# A nanobody against the alkaline shock protein of Brochothrix

The target is the Brochothrix alkaline shock protein, or possibly one domain of it: MVQALNHEELGQVEVAPEVLGVIASIAASEVEGVVDMHGTFYNALAEKFGRVNYTKGVKIDMINDAIVVDVYVTVAYGKAIPLVAEAVQENVQSTIYTMTNLDIREVNIHVVDIQIVKHA

The starting binder is a nanobody: EVQLVESGGGLVEAGGSLRLSCVASGLTSSIKAMAWFRQVPGQEREFVSHIIVLSGRTYYADSVKGRFTISRDNAKNAMYLQMNELKPDDTAVYYCAALRRIGLPRLSPDSVDFWGQGTQVTVSS

Backbone model:
């Protein structure tokens, strides 16, 4: 469990890593140029609250009390990969912050495939 | 459906300023980003600036950076473009645009889901 809000007035609010994974997956898929979320999974080394949590194309890990997000995406052919990756990083970080008040230490983007997207 | 209505265009002398406004209505909760484009007759619509609704991050075309400022009022579903130090080359029809997806820093017109009707900006020398 990740403590999202530390408002001492009413108690604690905790957010499951799986919820962070869902938020991150949706935020990444909102970015133009992201075709699909690709589920490549590997375990991160454990820490205090630590187990690796997977949601489609996202891995959430706790390392030294910091939240690390790994995002695995397929990018549309013809899009500038560095720009797509930057937009994903920014949208994931800001969406998690807005929804949970958690600051993410790092968002790592893994472009694992390129696909041609046809529009009718 | 989202409808976008621009205002604030007009005639201004070089070096002057104008402030464009765009008000969104309809299914505005679907909007993730809003943008300004401009078009000179016979040319494609050119990206000017855009703003991400959630984060407030802003992006500008190189030709307007430092002179134009995009902003948004979430309560009014309104977006603004403050245009300073206007040049004759800024003469165009300016379009408000809205996107259901987070666009890349330099938007293509193909990324836009909803367009306004446009407002004329004319900069005289």
């Amino acid at each position: 469990m990740v403590q999202a809000l530390n408002h001492e007035e009413l108690g604690q609010v905790e957010v499951a890593p799986e919820v962070l994974g869902v938020i991150a997956s949706i935020a990444a898929s909102e970015v133009e140029g992201v075709v699909d979320m690709h589920g490549t999974f590997y375990n991160a080394l454990a820490e205090k609250f630590g187990r690796v949590n997977y949601t489609k194309g996202v891995k959430i890990d706790m390392i030294n009390d910091a939240i690390v997000v790994d995002v695995y995406v397929t990018v549309a052919y013809g899009k500038a990969i560095p720009l797509v990756a930057e937009a994903v990083q920014e949208n994931v970080q800001s969406t998690i912050y807005t929804m949970t008040n958690l600051d993410i230490r790092e968002v790592n983007i893994h472009v694992v495939d390129i696909q041609i997207v046809k529009h009718a | 459906e989202v409808q976008l209505v621009e205002s604030g265009g007009g005639l201004v002398e070089a070096g002057g300023s104008l402030r464009l406004s765009c008000v969104a209505s309809g299914l505005t909760s679907s909007i993730k980003a809003m943008a300004w484009f401009r078009q000179v007759p016979g040319q494609e619509r050119e990206f000017v600036s855009h703003i991400i609704v959630l984060s407030g991050r802003t992006y500008y075309a190189d030709s307007v950076k430092g002179r134009f400022t995009i902003s948004r009022d979430n309560a009014k579903n309104a977006m603004y473009l403050q245009m300073n130090e206007l040049k004759p080359d800024d003469t165009a029809v300016y379009y408000c645009a809205a996107l259901r997806r987070i666009g890349l820093p330099r938007l293509s017109p193909d990324s836009v889901d909803f367009w306004g009707q446009g407002t004329q900006v004319t900069v005289s020398s």

The site has two parts. A target helix ends at S29 and E30 and runs into a loop, V31 to V34. Beside it, a helical stretch from L83 to M99 presents hydrophobic, acidic and neutral polar side chains. The binder meets these surfaces with three loops, CDR1, CDR2 and CDR3. Residues are numbered sequentially along each chain, without an antibody numbering scheme.

Every structure and every change in binding here is computed, and none is measured. Each step mutates the parent, meaning the best design so far, and is compared with it.

## The CDR2 and CDR3 surfaces

Q: What does L54T+S111R do, putting a small polar residue in CDR2 and a long cation in CDR3?

A: Predicted affinity falls, and the parent stays. Binder L54 lies against target T95 and T98, while binder S111 hydrogen-bonds to target E32. The variant cannot be placed reliably, so its contacts are unknown, and either mutation could be responsible.

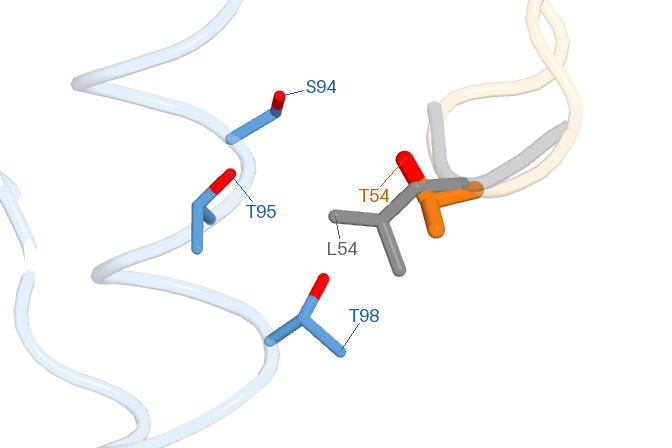
L54T overlaid on the parent's pose near target S94, T95 and T98, with the old side chain gray, the new one orange and target residues blue. Here and below, any dashes link polar atoms that lie close in one sampled model; the text goes by what most predictions agree on, which may be fewer bonds.

Q: How does a positive charge fare elsewhere in CDR3, with L104K?

A: The calculation disfavors it. The leucine rests on target V84, and the lysine variant has no dependable placement. Although the site is rich in glutamates, a charge beside this valine may lose water without gaining a partner.

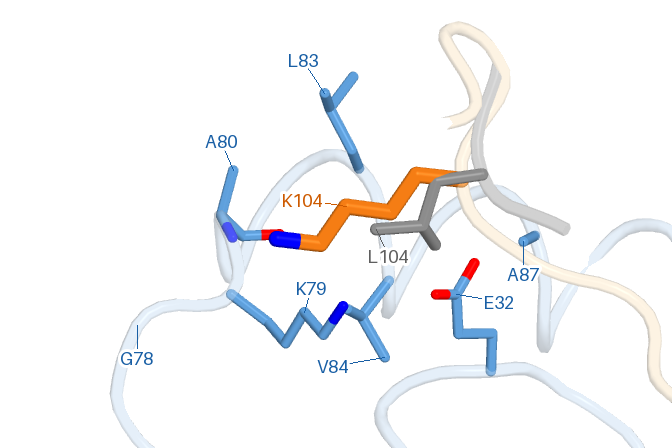
L104K overlaid on the parent's pose, with target residues including L83, V84 and A87.

Q: What if G103N adds a side chain to the neighboring glycine?

A: Computed binding goes down. G103 only grazes target E32, and the variant's position is uncertain, so contacts explain little. The loop may need glycine's small size or backbone freedom.

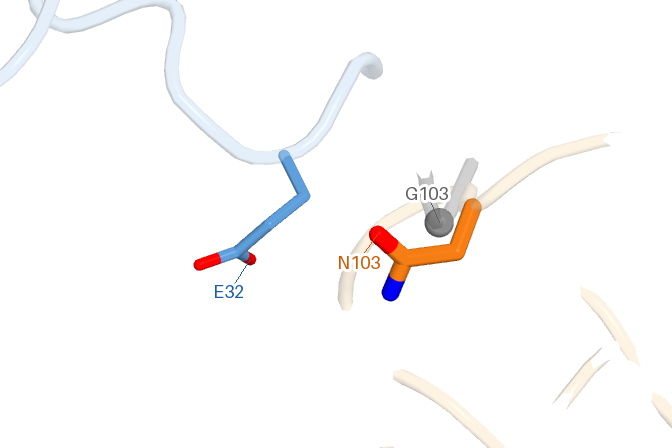
G103N beside target E32.

Q: In CDR2, what comes of trading a hydroxyl for a hydrocarbon branch, S55L?

A: The variant is less likely to bind, by the model. The serine just brushes target S94, and with leucine no convincing arrangement emerges. A purely nonpolar group may be a poor partner for target N91 and S94.

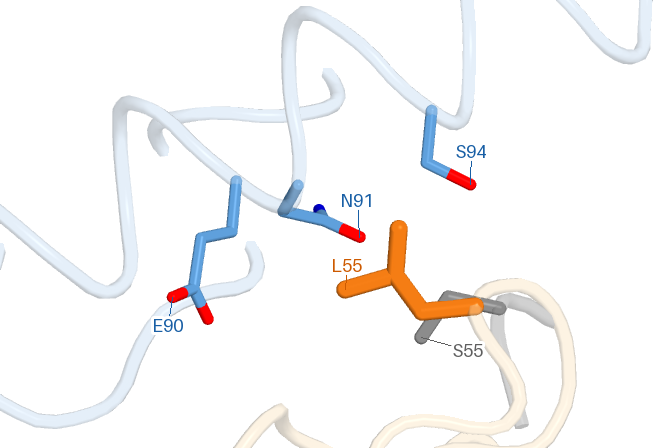
S55L with target E90, N91 and S94.

## CDR3 at the target loop and nearby helix

Q: What happens when R101G removes a long side chain from CDR3?

A: Predicted affinity drops. The arginine hydrogen-bonds to the backbone of target S29, V31 and V34, whereas the glycine variant finds no clear seat. Lost reach, lost positive charge or a floppier loop could each contribute.

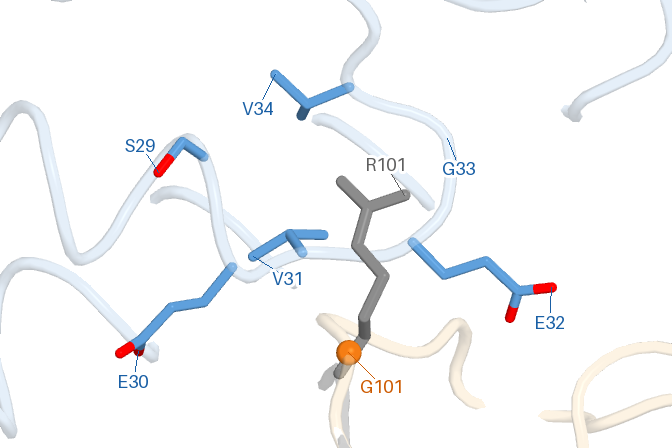
R101G overlaid on the parent's pose, beside target S29 through V34.

Q: And I102S, which makes the next residue small and polar?

A: This is computed to be unfavorable. I102 pairs its backbone with that of target E30 and E32, and nestles against E30, V31 and N91. The variant's contacts are unresolved. Serine could in principle keep the backbone bonds, which points to lost nonpolar packing.

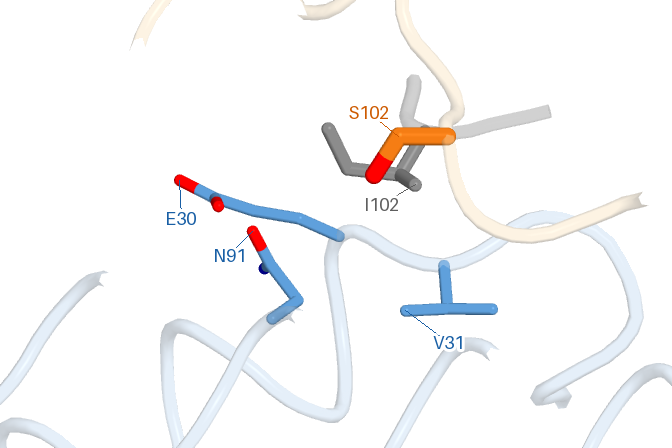
I102S overlaid on the parent's pose, with target E30, V31 and N91.

Q: What about I52L+I102P, an isomer swap in CDR2 together with a proline in CDR3?

A: The pair is disfavored by the calculation. Binder I52 has no lasting target contact, and the variant has no trustworthy fit. Proline lacks the amide hydrogen used in backbone pairing, making it a suspect at 102, though I52L cannot be cleared.

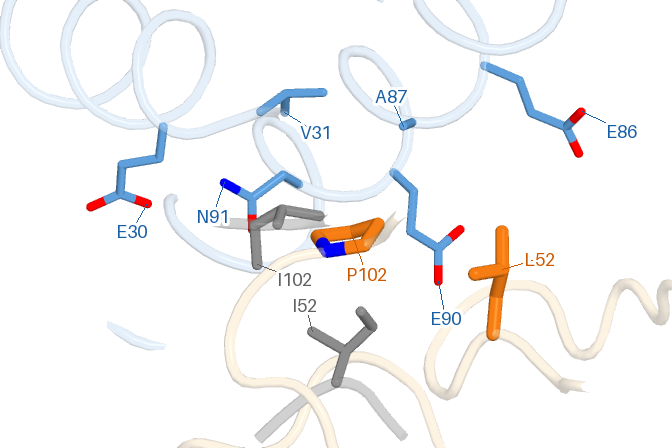
I52L+I102P with target residues including E30, V31 and N91.

Q: How does an aromatic ring do there, with I102F?

A: Computed binding declines. The parent's fit against target E30, V31 and N91 gives way to an uncertain placement. Hydrophobicity alone seems insufficient, and the ring may be too large for the space.

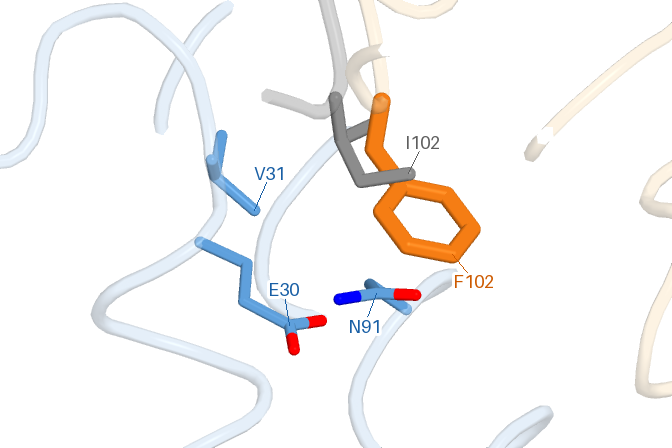
I102F with target E30, V31 and N91.

Q: What does a neutral amide do two residues along, with L104Q?

A: Predicted affinity is about unchanged, so the starting design remains the parent. Glutamine touches target L83 where leucine touched V84. Binder S55 also settles against target S94, and binder R101 against target E32. These contacts may offset the one lost, and unlike lysine, glutamine brings no charge to bury.

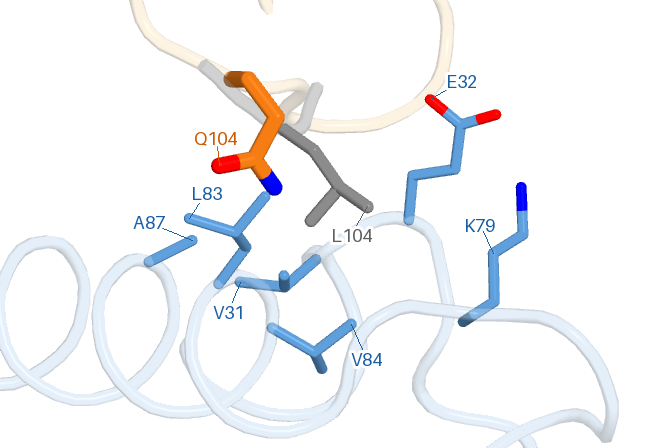
L104Q with target residues including L83, V84 and A87.

## Around target N91

Q: What follows from S55H, an imidazole ring in CDR2?

A: Predicted affinity rises sharply, and S55H is carried forward. Where serine hardly reached target S94, histidine lies against it and hydrogen-bonds to target N91. Binder R57 gains a hydrogen bond to S94 and loses its salt bridge with target E90. Histidine plausibly combines the reach serine lacks with the polarity leucine lacks.

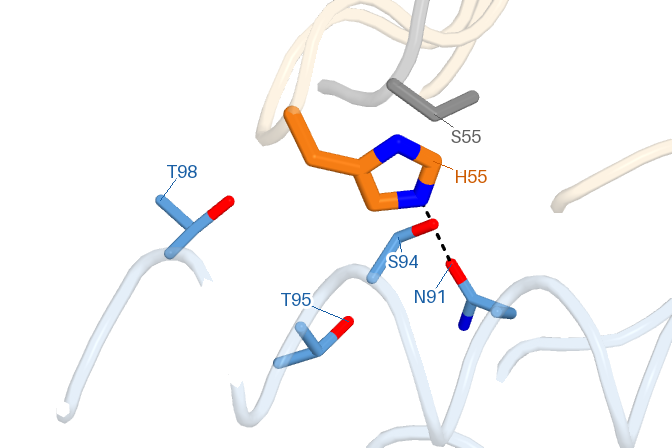
S55H with target N91, S94, T95 and T98.

Q: On this parent, what does the larger hydrophobe of L104F do in CDR3?

A: The design becomes less likely to bind, by the model. Leucine here contacts target L83 and V84, but the ring sits against A87 and E90 instead. Binder I102 loses its packing with target V31 and N91. These changes apparently outweigh a restored salt bridge from binder R57 to target E90 and a contact between binder R101 and target E32.

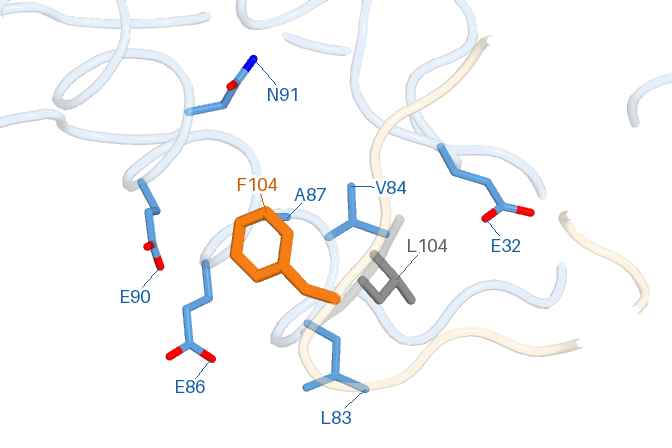
L104F with target residues including L83, V84, A87 and E90.

Q: Suppose one CDR3 residue grows while another shrinks, as in I102Y+L104S?

A: Computed binding goes down steeply. The parent uses these side chains against target E30, V31, N91, L83 and V84, and the variant cannot be positioned with confidence. Tyrosine may crowd the site, as suggested for phenylalanine, while serine may leave a gap. Their shares cannot be separated.

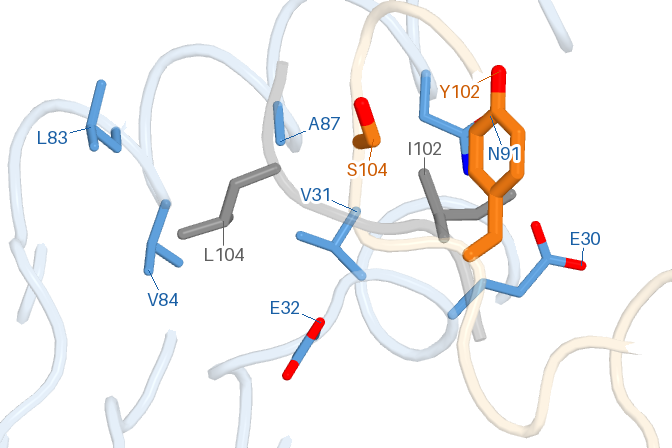
I102Y+L104S with target residues including V31, L83, V84 and N91.

Q: What is the effect of L54T+R57Y, both in CDR2?

A: The calculation strongly disfavors it. In the parent, L54 touches target T95, while R57 lies along target E90 and hydrogen-bonds to Q93 and S94. No reliable complex emerges for the variant. Tyrosine lacks arginine's charge and flexible reach, and threonine offers less nonpolar surface than leucine, so both may cost something.

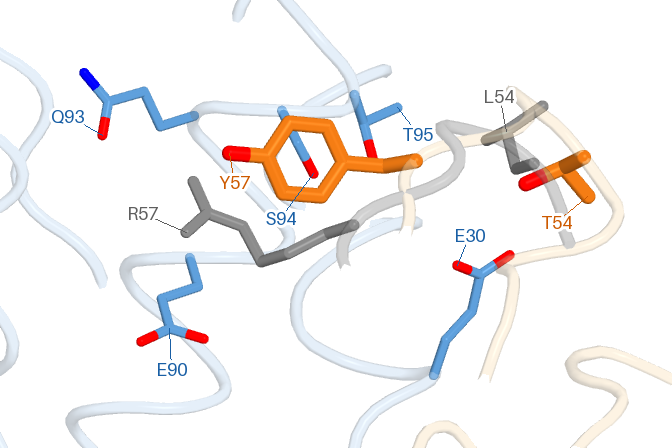
L54T+R57Y with target residues including E90, Q93, S94 and T95.

Q: What does removing a single carbon from CDR3 do, with I102V?

A: Computed binding goes up, and V102 joins H55 in the parent. Valine keeps the backbone bonds to target E30 and E32 and the packing with E30, V31 and N91. The unchanged contacts do not explain the gain, though a smaller branched hydrophobe may fit with less strain.

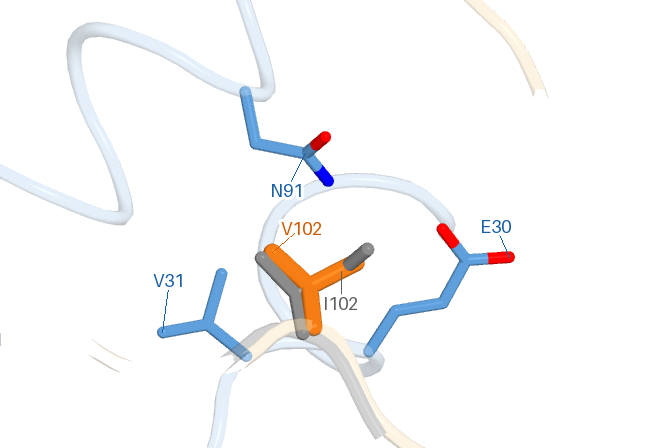
I102V with target E30, V31 and N91.

## Along the helix from L83 to M99

Q: How does L54F+P105T fare, adding a ring to CDR2 and a hydroxyl to CDR3?

A: It is favored by the calculation, and both mutations are kept. Leucine touched only target T95, whereas phenylalanine spans T95, T98 and M99. Proline skimmed target L83, E86, A87 and E90, whereas threonine hydrogen-bonds to E86. Binder R57 regains its salt bridge with target E90, and binder R101 leans on target E32. Broader packing and the new hydrogen bond are both plausible causes, and neither is tested alone.

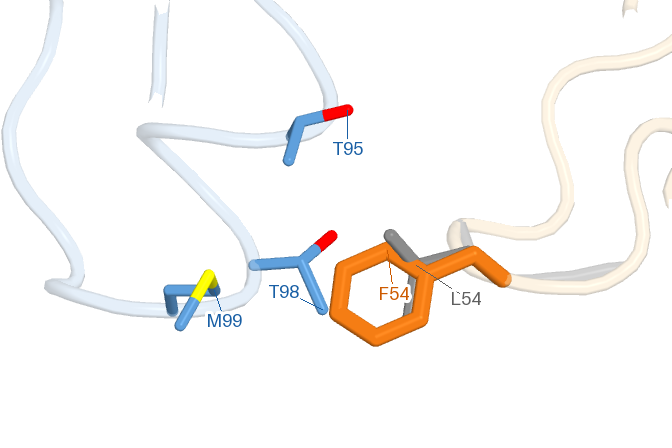
L54F with target T95, T98 and M99.

Q: What if bulk shifts between two CDR2 neighbors, with F54V+H55Y?

A: Predicted affinity falls a long way, and the parent stands. Valine keeps target T98 but loses T95 and M99. Tyrosine still hydrogen-bonds to target N91 and touches S94, with packing on N91 replacing that on T95. Binder R57 loses its hydrogen bond to S94, and binder Y59 loses both its hydrogen bond and its packing with target E90. The pair seems to disturb CDR2 more widely, so keeping the N91 bond is not enough.

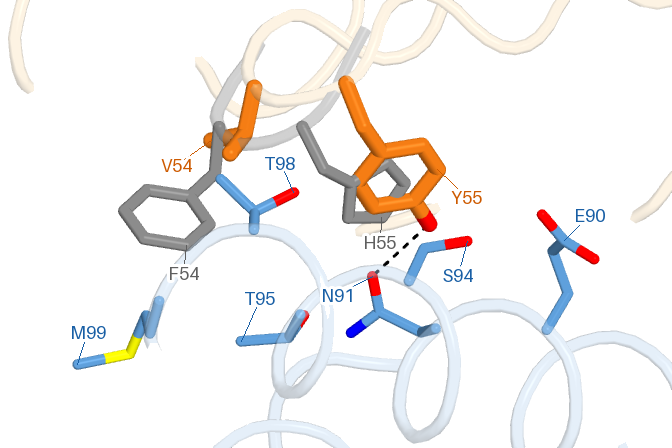
F54V+H55Y with target E90, N91, S94, T95, T98 and M99.

## The flanks of the CDR3 tip

Q: What happens when R101K exchanges one cation for another?

A: Computed binding holds about level, and the parent keeps arginine. Lysine retains the contact with target E32 without the hydrogen bonds to the backbone of S29, V31 and V34. Taken with R101G, this suggests that length or positive charge matters more than those particular bonds.

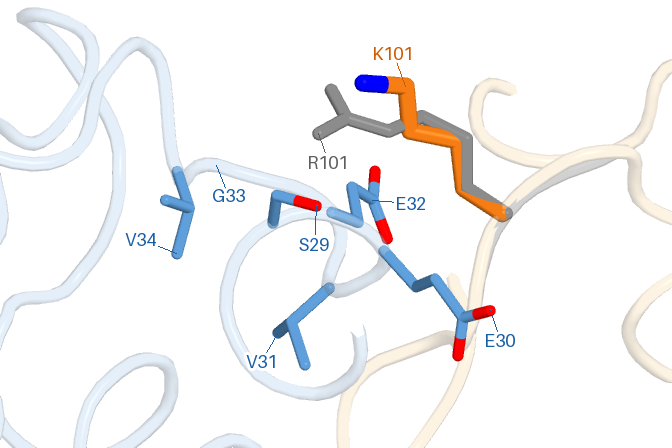
R101K beside target S29 through V34.

Q: And S108R, which adds a charge farther along CDR3?

A: The model finds binding about equally likely, and the mutation is not kept. Neither serine nor arginine makes a persistent target contact, so the charge is probably too remote to matter.

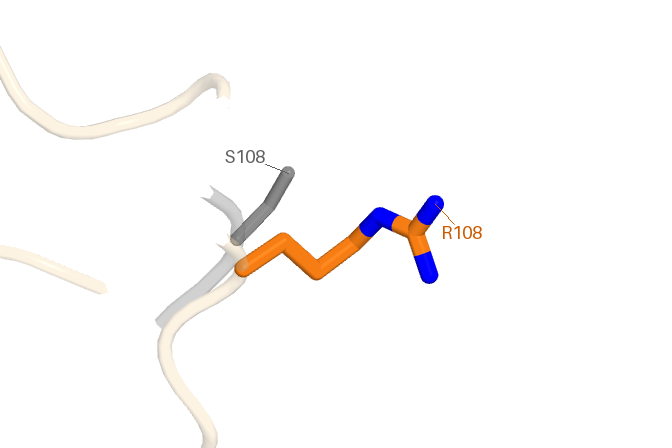
S108R, with no target residue close enough to draw.

## The whole interface

The best design carries L54F+S55H+I102V+P105T. Its predicted affinity is far above that of the start, and its modelled interface is moderately confident.

Its sequence is: EVQLVESGGGLVEAGGSLRLSCVASGLTSSIKAMAWFRQVPGQEREFVSHIIVFHGRTYYADSVKGRFTISRDNAKNAMYLQMNELKPDDTAVYYCAALRRVGLTRLSPDSVDFWGQGTQVTVSS

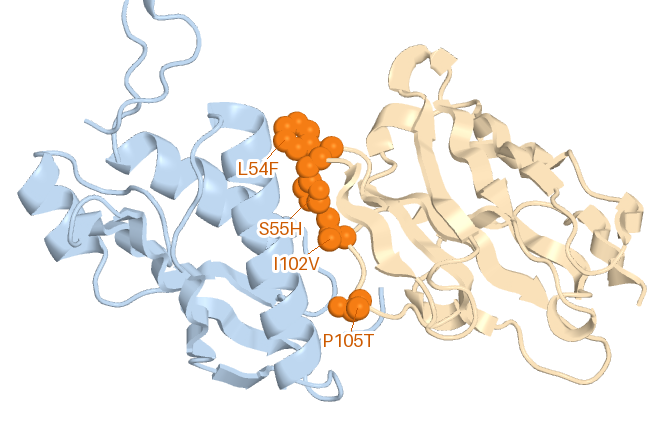
The final complex, with the target pale blue, the binder pale orange and side chains that differ from the start as orange spheres.

At the target loop, the predictions favor backbone pairing through binder position 102, with a compact branched hydrophobe there, valine ahead of isoleucine. Next to it they favor a long cation at 101, either arginine or lysine, and glycine over asparagine at 103. Binder K32, in CDR1, forms a salt bridge with target E30, and binder S111 hydrogen-bonds to target E32, though neither is tested alone.

Along the helix, they favor histidine at binder 55, reaching target N91 and S94, and leucine at binder 104 against target L83 and V84, with glutamine tolerated. Binder F54, over target T95, T98 and M99, and binder T105, at target E86, are favored as a pair. Binder R57 and Y59 supply polar partners for target E90.

The predictions argue against serine or phenylalanine at binder 102, glycine at 101, lysine or phenylalanine at 104, and leucine at 55. Proline or tyrosine at 102 and smaller residues at 54 also look unfavorable, though they appear only alongside other mutations. Acidic as this site is, none of the added positive charges raises predicted affinity, and the computed gains come with neutral side chains that appear to suit their immediate neighbors in size and polarity.